Mutating a minibinder against a bacterial GH18 domain-containing protein

Target, a bacterial GH18 domain-containing protein: MSKFNFAVYAEGIMYPDNTQQPVYTTVSQLQNSGFTTLILGLFHIGRNYSIQPSQIMGDIYFNNTLVISEGRYVGDPGWPALINSALGGSVNRLCASIGGGGVMDFETLQKIYQQNDNSYAGTNLANNLAVLKQTFPAISIIDLDCEDNYDLPSFVAFCQLANSLGFDLTFCPYTYQQFWTSALQQLNNTNKGAVKWWNLQCYNGGYGNQPSQWAQAITEAIPGFDTTAFIVAGDWTNDSPAQVQSLMKSFHGSTSVGGGFIWTLDQIVANDSSNPQQLMTAYVKAISVGLGNVL

Starting minibinder: MINFRALDESLRRRILSALRHTPNNGFPEETKEKQEQLAEILEALIAGDEDVDIGDYSEDDLKAMMGSNDFAKGLIMEDVREAMAAA

All structures and binding outcomes here were computed by a prediction model, not measured at the bench.

1. Let's talk about p.His21Asn. It was predicted to hurt binding badly. In the binder's first helix, His21 had packed against and hydrogen-bonded to target Glu147, while its backbone bonded to target Trp263. Asparagine is smaller and lacks the ring, but the variant could not be placed reliably on the target, so no new contacts were available to explain the loss. The starting design remained the incumbent.

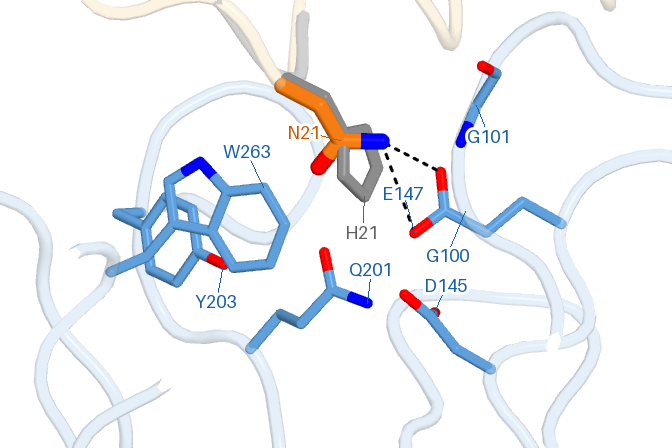
The p.His21Asn site, with the old side chain gray, the new one orange and target residues, including Glu147 and Trp263, blue. Only one of the repeated predictions is pictured each time, with dashes for its possible hydrogen bonds; the description keeps to bonds found in a majority of the models.

2. The p.Arg20Phe + p.Asp70Leu variant was expected to bind far less avidly than the incumbent and was dropped. Arg20, in binder helix 1, had hydrogen-bonded to target Asn204 and lain against Gly205; Asp70, in binder helix 4, had rested on target Asn64. No trustworthy complex emerged. Hydrophobic replacements may have suited these polar partners poorly, though either mutation could have been responsible.

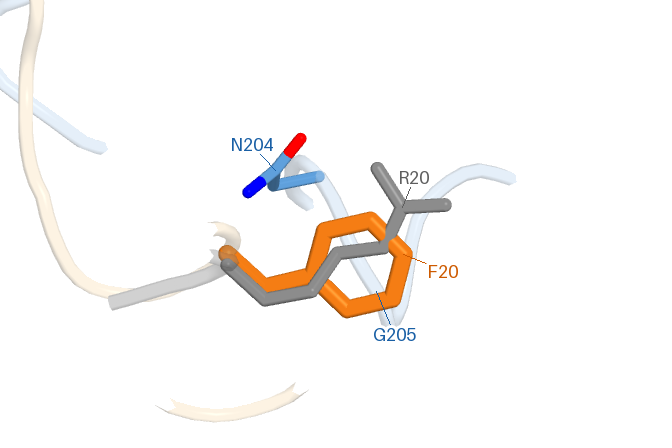
The p.Arg20Phe mutation beside target Asn204 and Gly205.

3. Put simply, p.Gly26Asn + p.Ile54Val made the binder stick more tightly in the model, and both loop mutations were kept. Gly26 had made no consistent contact, whereas the amide of Asn26 hydrogen-bonded to Gln267 and Asn271 on a target helix. Binder Pro23 also settled against Gln267. Position 54 had no lasting contact before or after, making Asn26 the likelier contributor, although it was not tested alone.

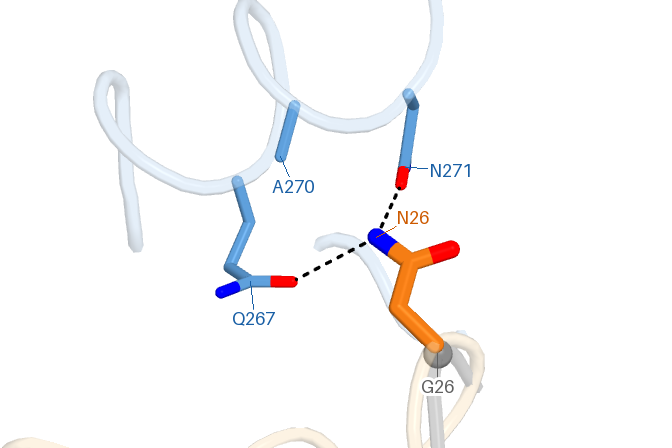
The p.Gly26Asn mutation with target Gln267, Ala270 and Asn271.

4. Once p.Phe71Tyr was introduced, the predicted interaction strengthened, and this variant became the incumbent. In binder helix 4, Phe71 had nestled against target His44, Gln55, Tyr61 and Val103. Tyrosine packed against target His44, Tyr61, Asn63, Asn64 and Val103 and hydrogen-bonded to Gln55. A ring tipped with a hydroxyl probably suited this partly polar pocket. Elsewhere, binder Arg14 gained a hydrogen bond to the target backbone at Gly102, while binder Asn69 lost its bond at Gly101.

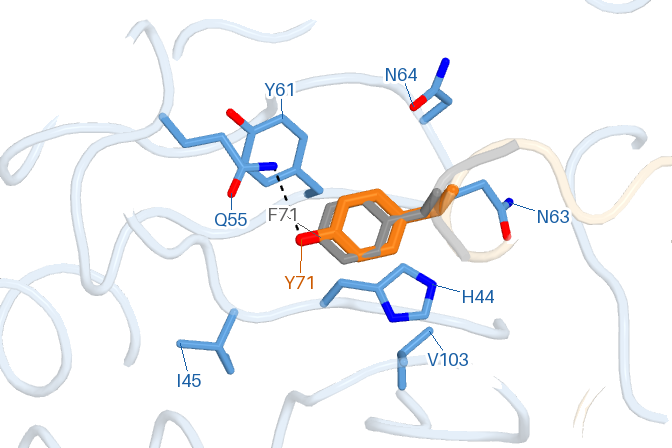
The p.Phe71Tyr mutation among target His44, Gln55, Tyr61 and Val103.

5. Here's what p.Leu19Phe + p.His21Asn + p.Glu33Arg + p.Ser58Thr did: the set raised predicted affinity and was carried forward. Asn21 kept the hydrogen bonds to target Glu147 and Trp263 but lost histidine's packing on Glu147 and its bond to target Gln201. Binder Arg20 gained a salt bridge to Glu147 and packing on target Tyr174, while binder Ser17 switched its hydrogen bond from Glu147 to the target's Gly102 backbone. Binder position 19 (helix 1) still only grazed target Asn204, and positions 33 (helix 2) and 58 (a loop) made no regular contact. Since p.His21Asn had been costly in round 1, its effect apparently depended on the surrounding sequence, and no single mutation could be credited.

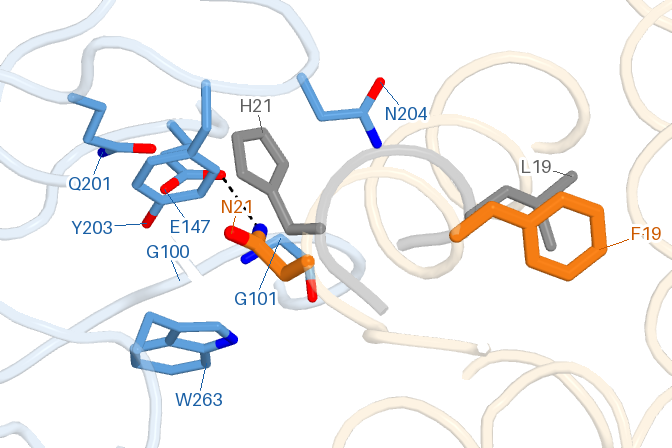
The p.His21Asn and p.Leu19Phe mutations with target Glu147, Gln201, Asn204 and Trp263.

6. Next, let's talk about p.Ala72Leu + p.Glu78Asn. This pair in helix 4 hurt predicted binding and was discarded. Leu72 added target Val103 to alanine's contact with Gly102, and position 78 moved from target Tyr49 and Gln52 to Ile51. However, binder Ser17 and Ile76 both lost their hold on Gly102. The bulkier leucine may have disturbed the close fit against this glycine-rich target loop.

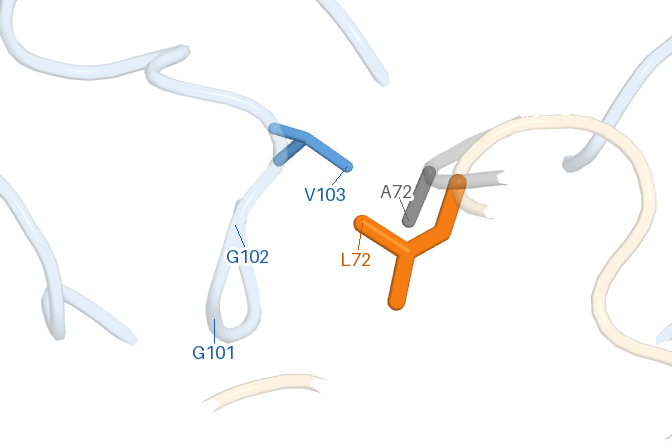
The p.Ala72Leu mutation next to target Gly101, Gly102 and Val103.

7. The p.Arg20Tyr + p.Ala72Met variant was predicted to bind much less avidly, so the incumbent stayed. Tyr20 still touched target Asn204 and Gly205, but gave up arginine's salt bridge to Glu147, hydrogen bond to Gln201 and packing on Tyr174. Met72 reached target Val103, as leucine had, and binder Ser17 again lost its bond to target Gly102. Lost charge pairing and crowding at the loop were both plausible causes.

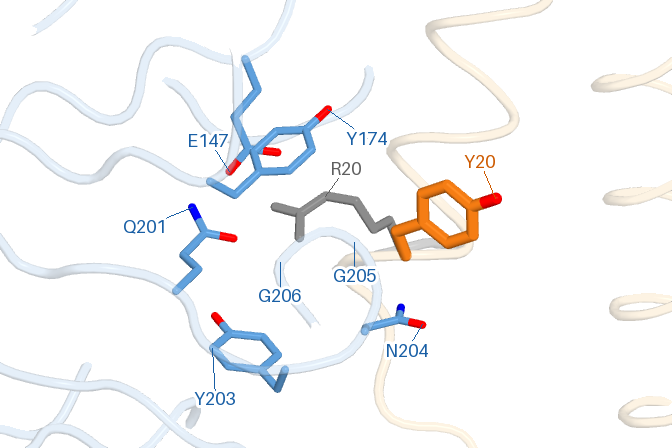
The p.Arg20Tyr mutation with target Glu147, Tyr174, Gln201 and Asn204.

8. In short, p.Asn21Lys + p.Asn26Leu tightened modelled binding, and both joined the incumbent. Where Asn21 had offered target Glu147 a hydrogen bond, the longer, positive Lys21 formed salt bridges with Asp145 and Glu147, bonded to Gln201 and lay against Trp263. Leu26 traded a hydrogen bond to target Asn271 for packing on Ala270 and Asn271. Binder Asn69 also regained its bond to target Gly101. Both mutations made chemical sense, but this round could not separate them.

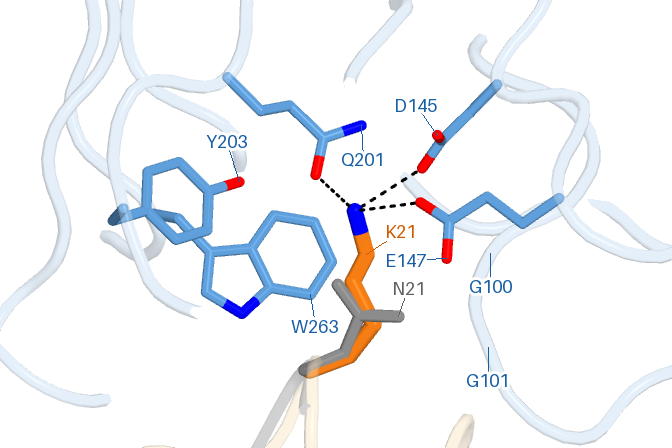
The p.Asn21Lys mutation with target Asp145, Glu147, Gln201 and Trp263.

9. Once p.Leu75Met was introduced, the computed interaction persisted essentially unaltered, and the incumbent kept leucine. In binder helix 4, Leu75 had only brushed target Tyr49, Ile51, Val103 and Met104. The more flexible methionine packed against Tyr49 and Met104, and binder Tyr71 picked up Ile51, yet the closer contact brought no clear benefit.

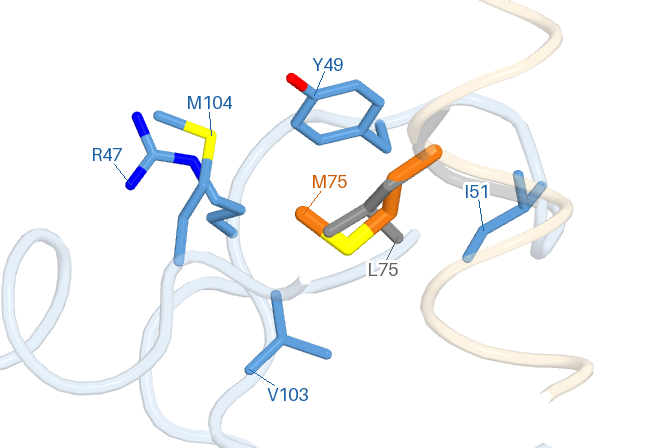
The p.Leu75Met mutation near target Tyr49, Ile51 and Met104.

10. Here's what p.Lys21Gly did: it left predicted affinity about the same, and lysine was retained. Removing the side chain erased the salt bridges to target Asp145 and Glu147, the bond to Gln201 and the packing, leaving only the backbone hydrogen bond to target Trp263. The contacts did not explain this tolerance. Perhaps the cost of stripping water from the charged groups offset their attraction; either way, those salt bridges looked dispensable.

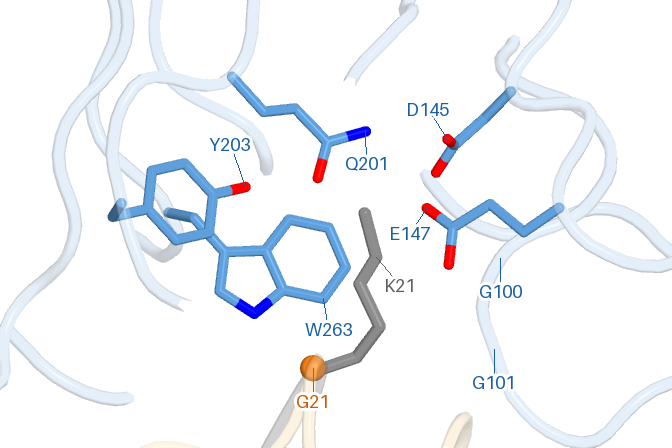
The p.Lys21Gly mutation with target Asp145, Glu147 and Trp263.

11. Let's turn to p.Pro23Arg + p.Leu26Val. The pair severely hurt predicted binding and was not kept. In the binder loop, Pro23 had sat against target Trp236, Trp263 and Gln267, and Leu26 against target Ala270 and Asn271. The model found no convincing arrangement for the variant. Proline stiffens a loop and packs well on aromatic rings, so its loss was a reasonable suspect, though the shorter valine might also have mattered.

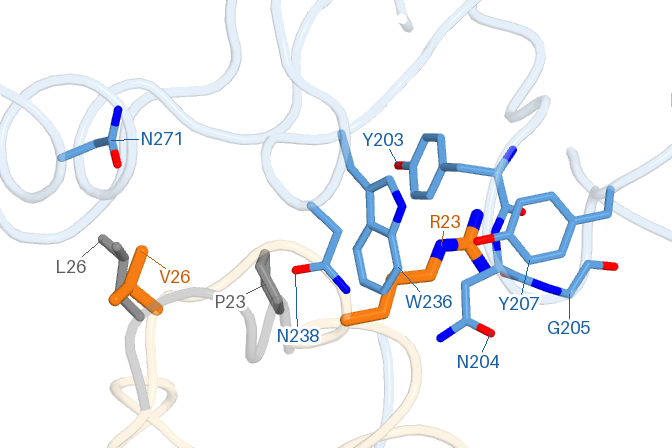
The p.Pro23Arg + p.Leu26Val variant overlaid on the earlier design's pose, near target Trp236, Asn238 and Asn271.

12. The p.Arg20Tyr + p.Asn24His + p.Glu78Gln + p.Asp79Phe variant was expected to bind far less avidly than the incumbent and was set aside. Its position on the target was uncertain. Binder Arg20 had engaged target Glu147, Gln201 and Asn204, and binder loop residue Asn24 had hydrogen-bonded to target Asn238. In helix 4, Glu78 and Asp79 had merely skimmed target Ile51 and Tyr49, respectively, which pointed tentatively to positions 20 and 24.

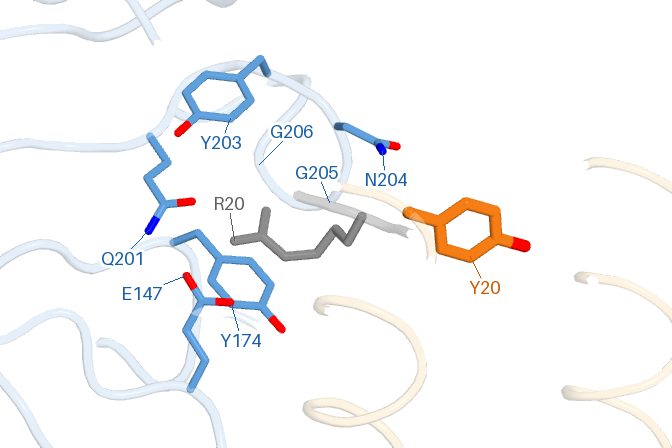
The p.Arg20Tyr mutation overlaid on the earlier design's pose, with target Glu147, Tyr174 and Asn204.

13. Put simply, p.Lys21Tyr + p.Leu26Ile + p.Leu75Glu + p.Glu78Val made the modelled binder stick far less tightly, and none was kept. Tyr21 stayed on target Trp263 but exchanged Asp145, Glu147 and Gln201 for Glu11 and Leu42. Ile26 shifted to target Gln267, and Val78 remained peripheral. Glu75 bonded to target Gln55 and, like binder Asp79, formed a salt bridge with target Arg47. However, binder Arg14 now lay near that same positive charge, binder Asn24 lost its bonds to target Asn238, and binder Pro23 slid from Gln267 to Asn238. Repulsion and a displaced loop may have outweighed the new pairings.

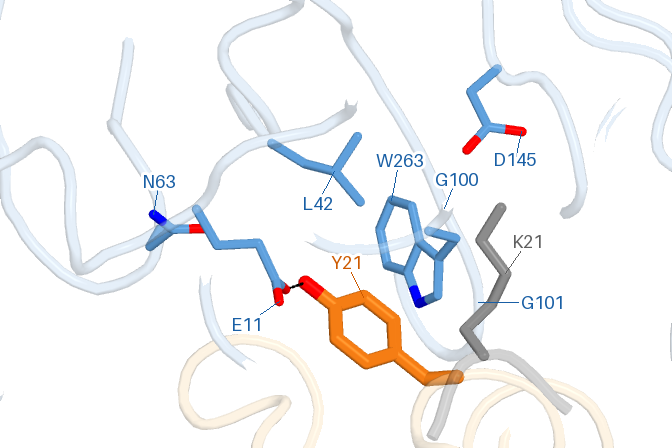
The p.Lys21Tyr mutation with target Glu11, Leu42, Asp145 and Trp263.

14. Once p.Tyr71Leu was introduced, the predicted interaction weakened sharply, so tyrosine stayed. Leucine touched target His44 and Asn64 but lost the packing on Tyr61, Asn63 and Val103 and the hydrogen bond to Gln55. Binder Arg20 also slipped off target Gly205. Gains elsewhere, including a bond from binder Glu78 to target Ser50, did not compensate. The pocket seemed to need a ring's reach and shape as well as hydrophobicity.

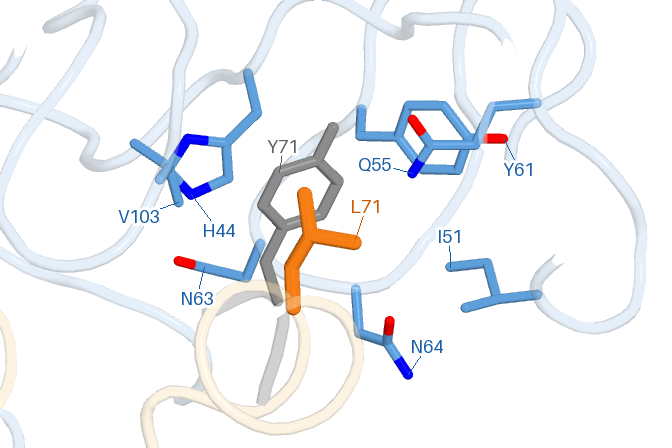
The p.Tyr71Leu mutation among target His44, Gln55, Tyr61 and Asn64.

15. Here's what p.Lys21Arg did: it kept computed affinity roughly unchanged, and the incumbent stood. Arginine preserved the salt bridges to target Asp145 and Glu147 and the contacts with Trp263, losing the bond to Gln201. Together with the glycine result, this suggested that the position had considerable latitude in this background.

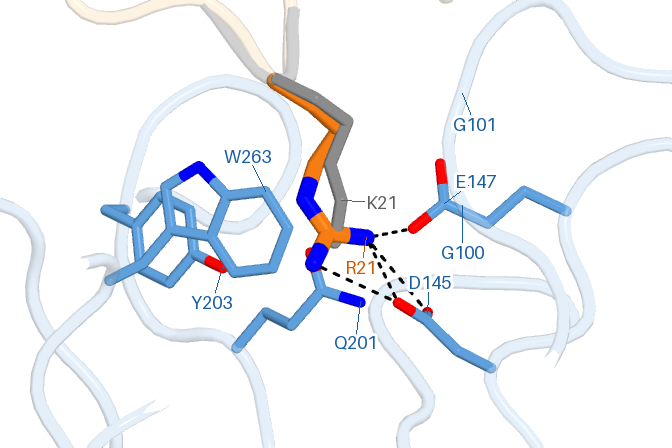
The p.Lys21Arg mutation with target Asp145, Glu147, Gln201 and Trp263.

16. Let's talk about p.Ala18Val + p.Phe19Ala + p.Tyr71Trp + p.Glu78Ala. The combination greatly hurt predicted binding and was rejected. Trp71 still packed in the pocket but lacked the hydrogen bond to target Gln55. In helix 1, Val18 stayed at the fringe of target Gly101 and Gly102, and Ala19 lost a faint contact with Asn204; in helix 4, Ala78 leaned on target Ile51. Binder Arg14 replaced Ser17 in bonding to Gly102, and binder Arg20 lost target Glu147 and Tyr174. Added bulk at 18 or 71 might have shifted helix 1, but the cause was not isolated.

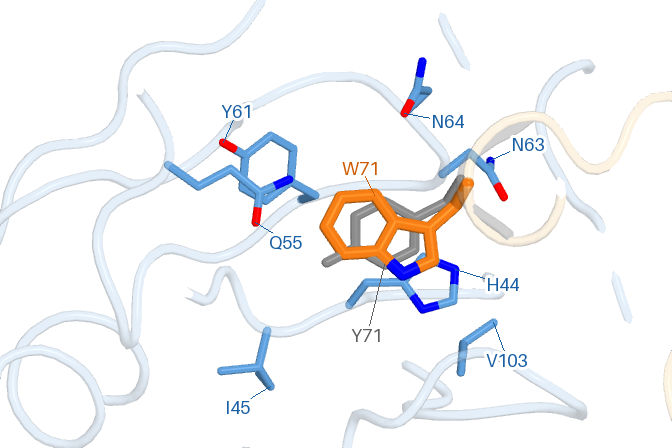
The p.Tyr71Trp mutation among target His44, Gln55, Tyr61 and Val103.

17. The p.Arg20Ala + p.Glu78Lys variant was predicted to bind less avidly than the incumbent and was not adopted. Ala20 kept only its backbone bond to target Asn204, giving up Glu147, Tyr174, Gln201 and Gly205. Lys78 packed on target Tyr49 and Ile51, where glutamate had hardly made contact. Losing arginine's network was the likelier explanation.

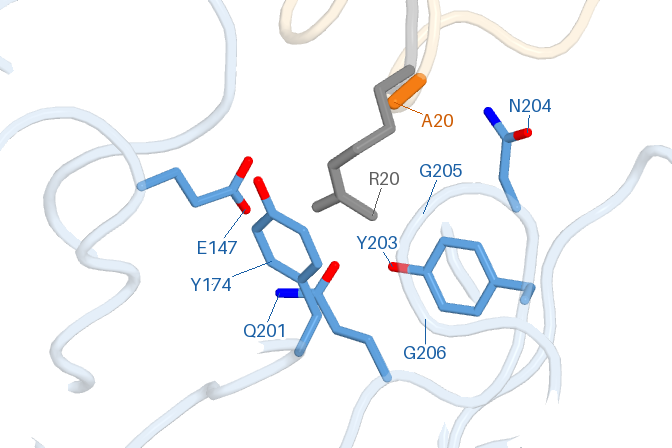
The p.Arg20Ala mutation with target Glu147, Tyr174, Gln201 and Asn204.

The best design overall came from round 8. It had a confidently modelled interface and was predicted to bind far better than the start, from which it differed by p.Leu19Phe + p.His21Lys + p.Gly26Leu + p.Glu33Arg + p.Ile54Val + p.Ser58Thr + p.Phe71Tyr.

Final sequence: MINFRALDESLRRRILSAFRKTPNNLFPEETKRKQEQLAEILEALIAGDEDVDVGDYTEDDLKAMMGSNDYAKGLIMEDVREAMAAA

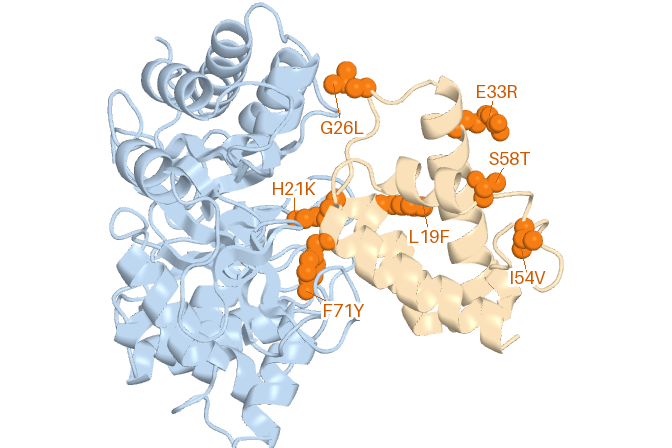
The whole final complex, with the target pale blue, the binder pale orange and side chains that differ from the start as orange spheres.

The predictions most clearly favored tyrosine at binder position 71, with its ring against target His44, Tyr61 and Val103 and a hydrogen bond to Gln55. Phenylalanine did less well, and leucine much less. They also favored the long, positive Arg20 reaching target Glu147, and a binder loop with Pro23 on the target's tryptophans, Asn24 and Asn25 bonded to target Asn238, and Leu26 against target Ala270 and Asn271. Those preferences rested on contacts and combined mutations, so they were less certain.

In the best design, binder position 21 accepted lysine, arginine or glycine, each keeping the backbone bond to target Trp263, and position 75 accepted leucine or methionine. The predictions argued for keeping binder Ala72 small beside the target's glycine-rich loop, and against replacing Arg20, disturbing the Pro23 loop or giving up the hydroxyl-bearing ring at 71, even for new contacts elsewhere.